# Nanobody substitutions against a bacterial antibiotic biosynthesis monooxygenase

The nanobody covered a largely helical surface of a bacterial antibiotic biosynthesis monooxygenase, along with an adjoining strand and a charged loop. Its CDR loops lay against the helices, where small and nonpolar residues sat among lysines, while its framework reached the strand and the loop. All structures and effects described here were computed, and none was confirmed by experiment.

Target sequence: MSNTVYWLLETIIKDGESENLKALMDEMVSATKENEPGAIIYDWSVSEDGKKCNILEMYKDSEAVMNHMGIFGKNYAARFMSILEIKKYVCYGNPDEKVVSALSKLGVVFMKPLGGFHR

Starting nanobody sequence: EVKLVESGGGLVQPGGSLRLSCAASGRGPNFKLLGWYRQTPGKQRDLVAGIVKNGRISYGDSVKGRFTISRDNTKNTVYLQMNSLKPEDTAVYYCAALGWDEEDDVLYLYWGQGTQVTVSS

In silico complex, binder last:
Amino acid sequence: MSNTVYWLLETIIKDGESENLKALMDEMVSATKENEPGAIIYDWSVSEDGKKCNILEMYKDSEAVMNHMGIFGKNYAARFMSILEIKKYVCYGNPDEKVVSALSKLGVVFMKPLGGFHR
Amino acid sequence: EVKLVESGGGLVQPGGSLRLSCAASGRGPNFKLLGWYRQTPGKQRDLVAGIVKNGRISYGDSVKGRFTISRDNTKNTVYLQMNSLKPEDTAVYYCAALGWDEEDDVLYLYWGQGTQVTVSS
């Protein structure tokens, strides 16, 4: 049984923002890799037509989620929302009450674990 | 607590104009983004226009060149000027705000109750 919390964030890239997306992604990935050892997966991908960006994120526990969300909210949220339009945000795993409260304020949908594994 | 109040919706003929406004009460949180979304029955809310705290503006593809978003920096009020309206613009328009609470280090996404815009002859 894992304390991991994870999601696939599905977005549309706003028209004309592809270069800004690359710059933002480079900055956020670098900062997350250096400063957030609790971020196990942080993986940004674009669709073949270049119009969608999906971000796969896995955190070792709820404390790691809250740390990331604090940094995101403080430093990146405005740029992120100017570049990307969030279309789907579903949270999986085992978030604690703090994570549920914080992500619910962003309209996140939660799915309870039924079964399965990750190492 | 933050409340968002939209006004300015209504019925208008194709080619007409409307101006929506959204006043944010509860001045505690600094808003990182203020914007407008719209929703037709059975569909997701789609971005219409957003303005970031530093002044960067974005528009949905279908409204570029016809709609203009602006912000009154002194009032926490955002406006949407809608020109050359088409029947396809018929929707409920929602004001949205992304707020950052510095005391709790938490992001909040707030929505207004919506205002109906109907474009019909």
């Amino acid at each position: 049984m894992s304390n991991t919390v994870y999601w696939l964030l599905e977005t549309i890239i706003k028209d004309g923002e592809s270069e800004n997306l690359k710059a933002l992604m480079d900055e956020m990935v670098s900062a997350t890799k250096e400063n957030e050892p609790g971020a196990i997966i942080y993986d940004w991908s674009v669709s073949e037509d270049g119009k969608k960006c999906n971000i796969l994120e896995m955190y070792k526990d709820s404390e790691a989620v809250m740390n990331h969300m604090g940094i995101f909210g403080k430093n990146y949220a405005a740029r992120f929302m100017s570049i990307l339009e969030i279309k789907k945000y579903v949270c999986y795993g085992n978030p604690d009450e703090k994570v549920v409260s914080a992500l619910s304020k962003l309209g996140v949908v939660f799915m309870k674990p039924l079964g399965g594994f990750h190492r | 607590e933050v409340k968002l109040v939209e006004s300015g919706g209504g019925l208008v003929q194709p080619g007409g104009s409307l101006r929506l406004s959204c006043a944010a009460s509860g001045r505690g949180p600094n808003f990182k983004l203020l914007g407008w979304y719209r929703q037709t029955p059975g569909k997701q809310r789609d971005l219409v226009a957003g303005i970031v705290k530093n002044g960067r503006i974005s528009y949905g593809d279908s409204v570029k060149g016809r709609f203009t978003i602006s912000r009154d920096n002194t009032k926490n009020t955002v406006y949407l000027q809608m020109n050359s309206l088409k029947p396809e613009d018929t929707a409920v328009y929602y004001c949205a705000a992304l707020g950052w609470d510095e005391e709790d280090d938490v992001l909040y996404l707030y929505w207004g109750q919506g205002t109906q815009v109907t474009v019909s002859s």

Numbering is sequential along each chain and follows no antibody scheme. Each candidate was made from, and compared with, the best design up to that point, called the parent sequence.

## Candidate 1: K32H/R56Y

K32H/R56Y was predicted to be severely damaging. In the parent sequence, CDR1 Lys32 hydrogen-bonded to the backbone of target Gly73 and Lys74 and touched Ala78, while CDR2 Arg56 formed a salt bridge with target Glu17. The candidate could not be placed reliably on the target, and the pair did not show which substitution was responsible.

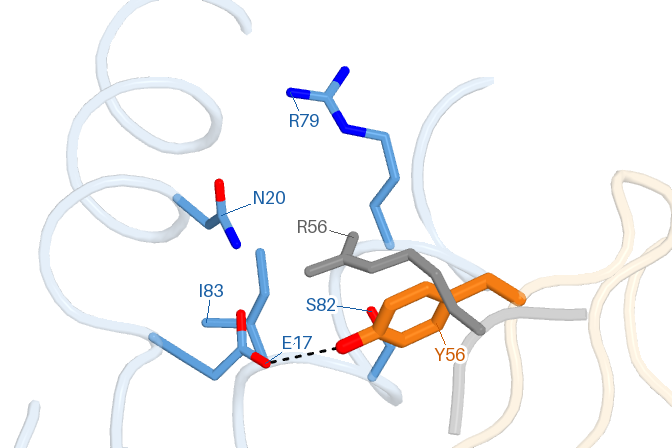
R56Y, with the old side chain in gray, the new one in orange and target Glu17, Asn20, Arg79, Ser82 and Ile83 in blue. The close-ups each come from a single predicted structure, whose polar contacts are dashed; some don't hold up in repeat predictions, and the text doesn't count them.

## Candidate 2: W100I/L109D

With W100I/L109D in CDR3, computed binding went down sharply. Binder Trp100 had rested on target Gly70, Gly73 and Lys74, and binder Leu109 on target Leu106. No dependable complex emerged. Glycines leave a flat patch on a helix, which isoleucine may cover poorly, and aspartate may be ill suited to a nonpolar neighbor.

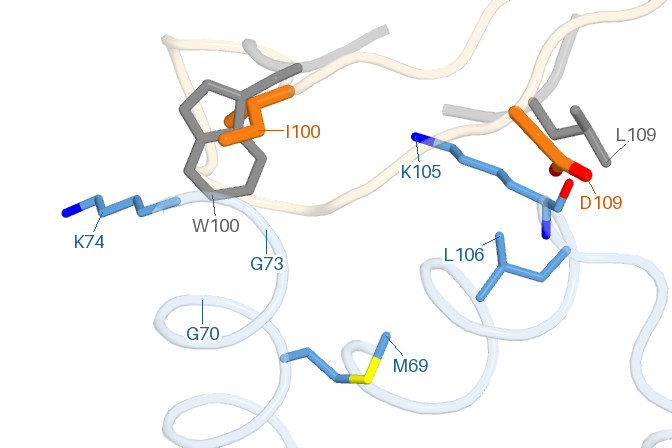
W100I/L109D with target Gly70, Gly73, Lys74, Lys105 and Leu106.

## Candidate 3: R56S

R56S alone was predicted to impair binding greatly. Serine is short and uncharged, so it could not reproduce the arginine's salt bridge to target Glu17, and the nanobody's position became uncertain. This suggested that the interface relied on a long, positive side chain here.

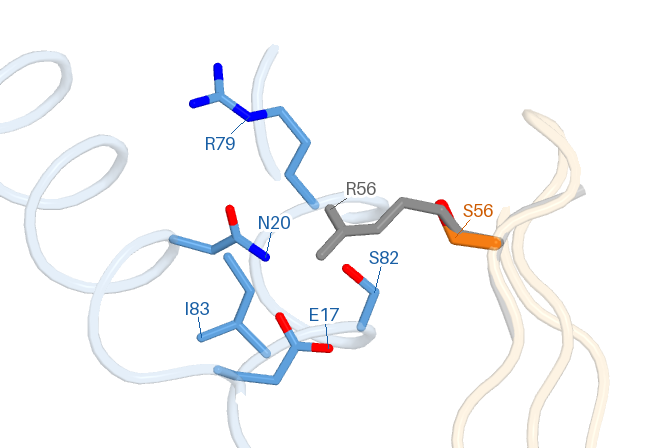
R56S laid onto the parent's pose, near target Glu17, Asn20 and Ser82.

## Candidate 4: V52Y/R56N

The CDR2 pair V52Y/R56N was predicted to be strongly deleterious. Binder Val52 had fitted against target Ala78 and Ser82, and the candidate had no trustworthy arrangement to compare. Asparagine removed the charge facing target Glu17, while tyrosine may have crowded the helix.

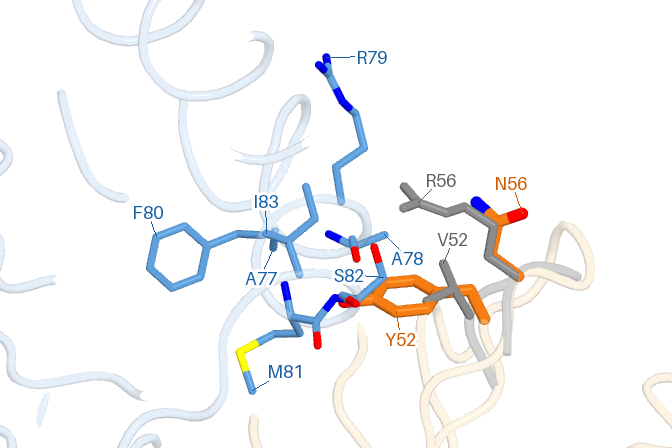
V52Y/R56N superimposed on the parent's pose, beside target Ala78, Met81 and Ser82.

## Candidate 5: L33Y

L33Y in CDR1 was predicted to be highly advantageous, and this candidate became the parent sequence. Both leucine and tyrosine lay against target Met81. Elsewhere, framework Arg45 gained a backbone hydrogen bond to target Lys87, and binder Val52 lost contact with target Ala78. Aromatic rings often pair well with methionine, so a better fit to the same partner was a plausible explanation.

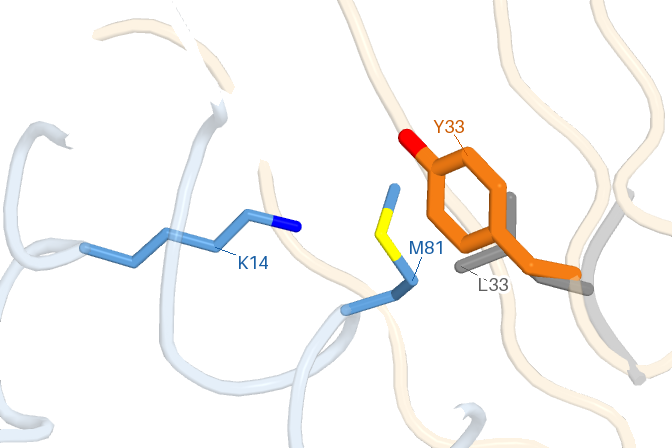
L33Y with target Lys14 and Met81.

## Candidate 6: V52M/S58M

Computed binding fell steeply with V52M/S58M. In the parent's CDR2, Val52 touched target Ser82 and Ser58 hydrogen-bonded to target Lys14. The new contacts could not be assigned with confidence. Extra length at position 52 and loss of the hydroxyl at position 58 were both possible causes.

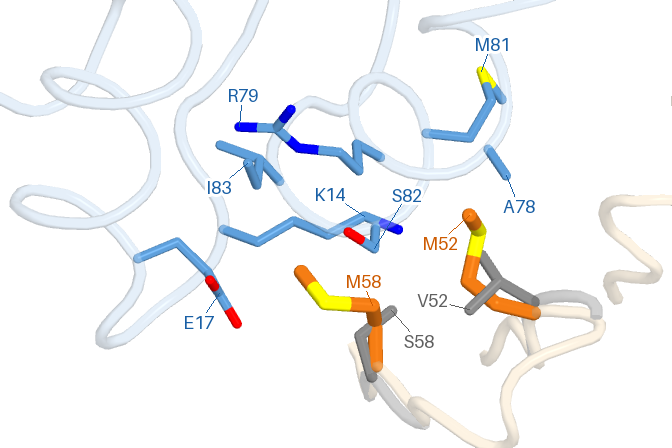
V52M/S58M overlaid on the parent's pose, with target Lys14, Glu17, Ala78 and Ser82.

## Candidate 7: L107H/L109F

L107H/L109F was predicted to be very damaging. CDR3 Leu107 had nestled against target Phe72, Gly73 and Ala77, while binder Leu109 met target Leu106 and shared a backbone hydrogen bond with target Lys105. The candidate found no convincing placement, perhaps because polar histidine or bulkier phenylalanine fitted these nonpolar surfaces less well than leucine.

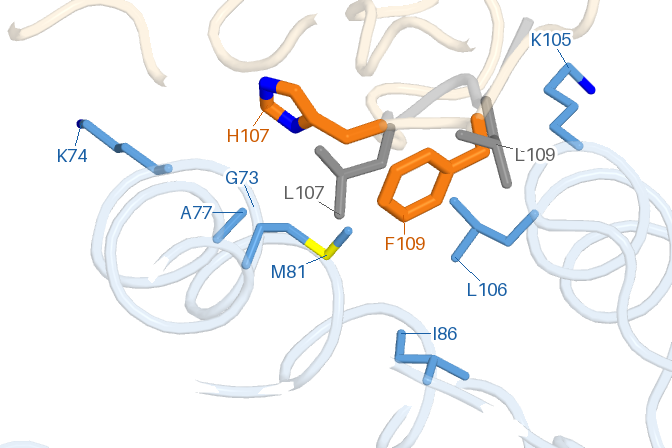
L107H/L109F laid onto the parent's pose, near target Gly73, Ala77, Lys105 and Leu106.

## Candidate 8: V52Y

On its own, V52Y was predicted to impair binding severely. Valine had sat against target Ser82, and with tyrosine the complex was no longer well defined. Because binder Arg56 was intact this time, the result pointed to position 52 itself, where there was probably too little room for a ring.

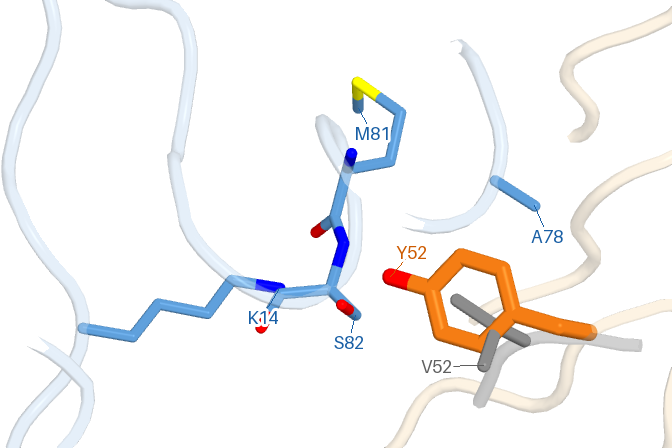
V52Y with target Lys14, Ala78, Met81 and Ser82.

## Candidate 9: G99A/D105K

G99A/D105K in CDR3 was predicted to be beneficial, and both substitutions were carried forward. Neither glycine nor alanine at position 99 made lasting contact with the target. Binder Asp105 had only grazed target Gly70, and the lysine replacing it sat near target Lys74, a normally unfavorable meeting of like charges.

However, binder Glu102 gained a salt bridge to that same Lys74. The benefit may therefore have come indirectly from a change in the loop's shape, though it could not be credited to either substitution alone.

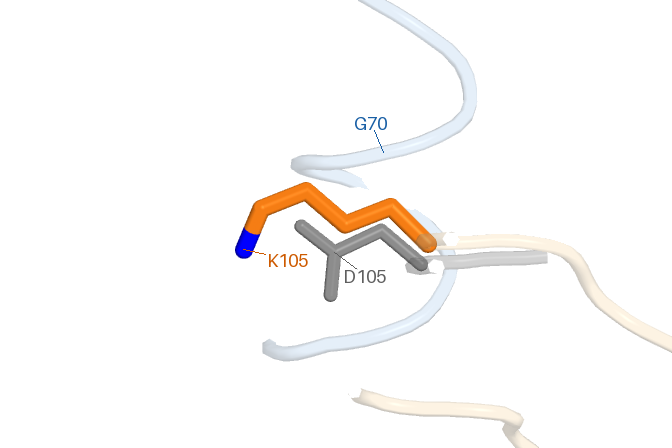
D105K with target Gly70.

## Candidate 10: V52Y

In the updated parent sequence, V52Y again sent computed binding far down. Valine had contacted target Ala78 and Ser82, whereas the tyrosine candidate could not be positioned with any certainty. The changes in CDR3 apparently did nothing to relieve the presumed crowding in CDR2.

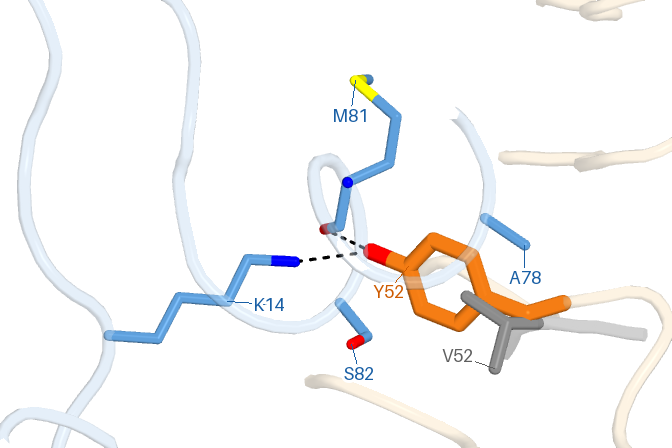
V52Y beside target Lys14, Ala78, Met81 and Ser82.

## Candidate 11: Y33V/R56F

Y33V/R56F was predicted to be highly deleterious. Binder Val33 still reached target Met81. Binder Phe56 merely leaned on target Ser82, where arginine had hydrogen-bonded to that serine and paired with target Glu17. The framework also lost two links to the target strand: the salt bridge from Asp46 to target Lys87 and the backbone hydrogen bond from Leu47 to target Glu85. The disturbance thus extended beyond the substituted loops.

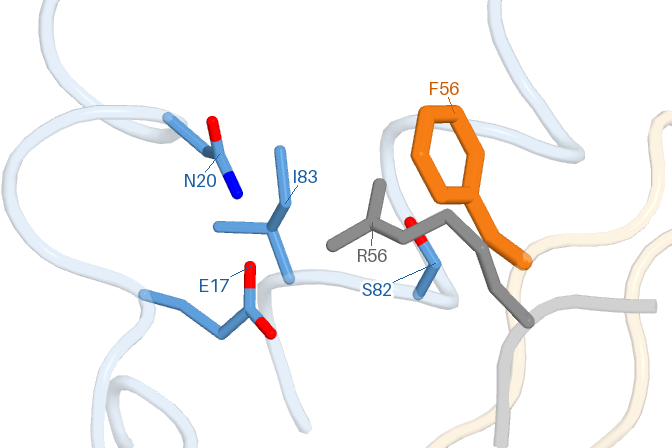
R56F with target Glu17, Asn20, Ser82 and Ile83.

## Candidate 12: K32Q/V52Q

A large drop in computed binding followed K32Q/V52Q. Both original residues had touched target Ala78, with binder Lys32 also bonding to the helix backbone and binder Val52 meeting target Ser82. The modelled complex was too uncertain to interpret. Glutamine is longer and more polar than valine, which fitted the idea of a tight site at position 52, but this pair did not separate the two effects.

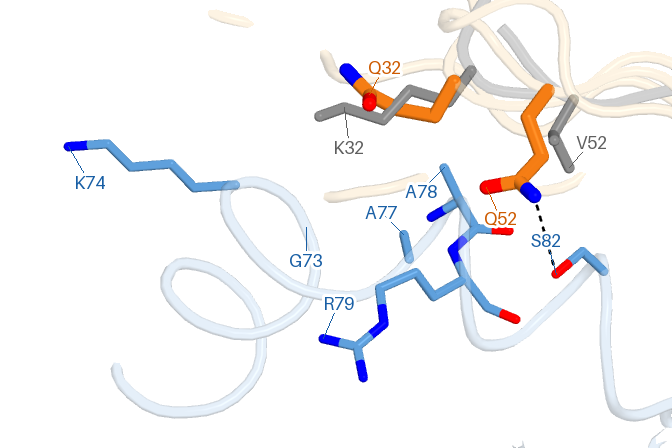
K32Q/V52Q with target Gly73, Lys74, Ala78 and Ser82.

## Candidate 13: Y33G

Y33G was predicted to impair binding. Tyrosine had covered target Met81, and glycine, having no side chain, kept no consistent contact with the target. This supported the inference that the ring's contact with methionine was useful.

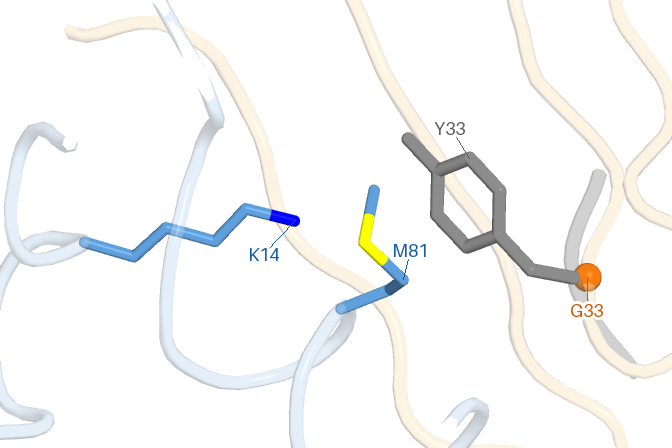
Y33G beside target Lys14 and Met81.

## Candidate 14: R56K/V106I

Computed binding went up with R56K/V106I, and the candidate became the parent sequence. Binder Lys56 preserved the salt bridge to target Glu17 and rested against target Ser82, without arginine's hydrogen bond to it. In CDR3, Ile106 kept valine's contact with target Ala102 and also reached target Lys105. The retained charge probably made lysine acceptable, and the larger isoleucine may have added useful packing, but their shares of the gain were not isolated.

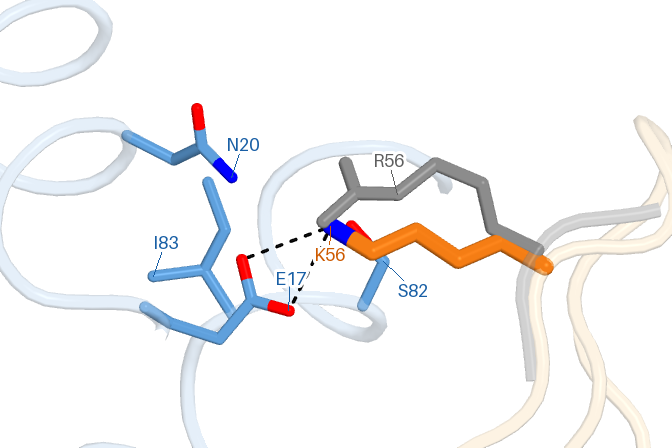
R56K with target Glu17, Asn20, Ser82 and Ile83.

## Candidate 15: Y108G/L109F

Y108G/L109F was predicted to be severely damaging. CDR3 Tyr108 had lain along target Lys105, while binder Leu109 bonded to that residue's backbone and touched target Leu106. No reliable binding geometry was obtained. Glycine removed a ring and may have loosened the loop, and phenylalanine may have been too bulky beside the paired backbones.

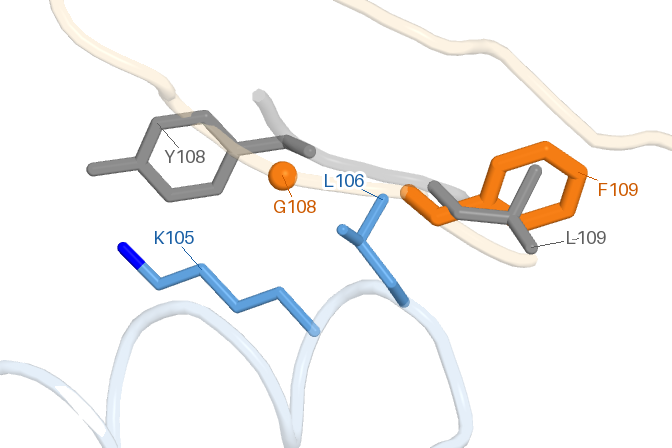
Y108G/L109F with target Lys105 and Leu106.

## Candidate 16: E102F

E102F lowered computed binding substantially. CDR3 Glu102 had formed a salt bridge with target Lys74, whereas phenylalanine found no stable partner. Binder Lys105 also ceased to lie close to target Lys74, but any relief from that repulsion seemed too small to offset the lost ion pair.

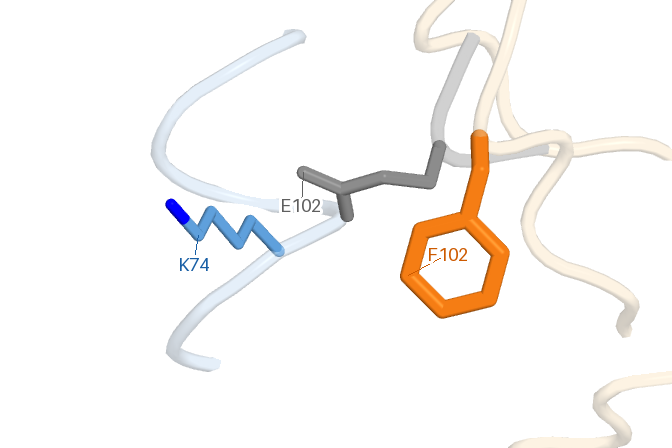
E102F with target Lys74.

## Candidate 17: K32Q

K32Q alone was predicted to be neutral, and the parent sequence was retained. Glutamine kept the contact with target Ala78 but lost lysine's hydrogen bonds to the backbone of target Gly73 and Lys74. Those bonds therefore appeared dispensable. This also made V52Q the likelier cause of the drop with K32Q/V52Q, although the parent sequences differed.

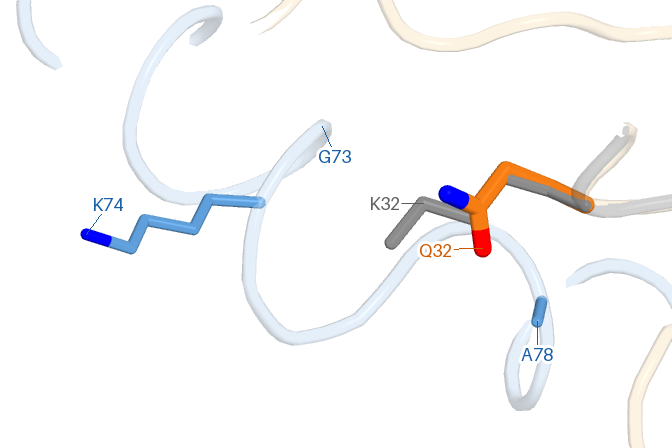
K32Q with target Gly73, Lys74 and Ala78.

## Final design: L33Y/R56K/G99A/D105K/V106I

Candidate 14 was the best overall, with predicted binding far better than that of the starting nanobody.

Final nanobody sequence: EVKLVESGGGLVQPGGSLRLSCAASGRGPNFKYLGWYRQTPGKQRDLVAGIVKNGKISYGDSVKGRFTISRDNTKNTVYLQMNSLKPEDTAVYYCAALAWDEEDKILYLYWGQGTQVTVSS

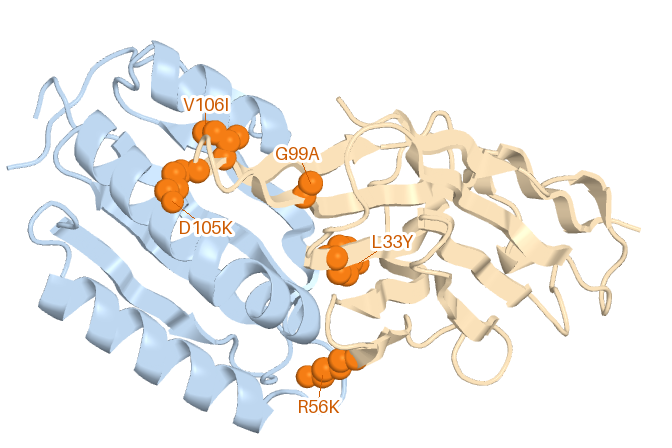
The whole final complex, with the target in pale blue, the binder in pale orange and the side chains that differ from the start as orange spheres.

## What this target wants from a binder

The predictions favored complementary charges at two sites: a long, positive side chain at binder position 56, facing target Glu17, and glutamate at binder position 102, facing target Lys74. Along the helical surface, they favored tyrosine at position 33 against target Met81 and a compact valine at position 52 against target Ser82. Position 32 accepted either lysine or glutamine.

In CDR3, the preferred design placed Trp100 over the target's helical glycines, Ile106 by target Ala102, Leu107 and Leu109 on nonpolar patches, and Tyr108 along target Lys105. These positions were changed only in pairs, as were binder positions 58, 99 and 105, so their individual requirements remained less certain. Framework residues 44 to 47 held the target strand at Glu85 and Lys87, while binder Ser58 and Lys64 engaged target Lys14 and Asp15, respectively.

The predictions argued against uncharged residues at binder positions 56 and 102, side chains larger than valine at 52, and loss of the ring at 33. More tentatively, they disfavored trimming the CDR3 aromatics at 100 and 108 or replacing the leucines at 107 and 109 with polar or bulkier residues.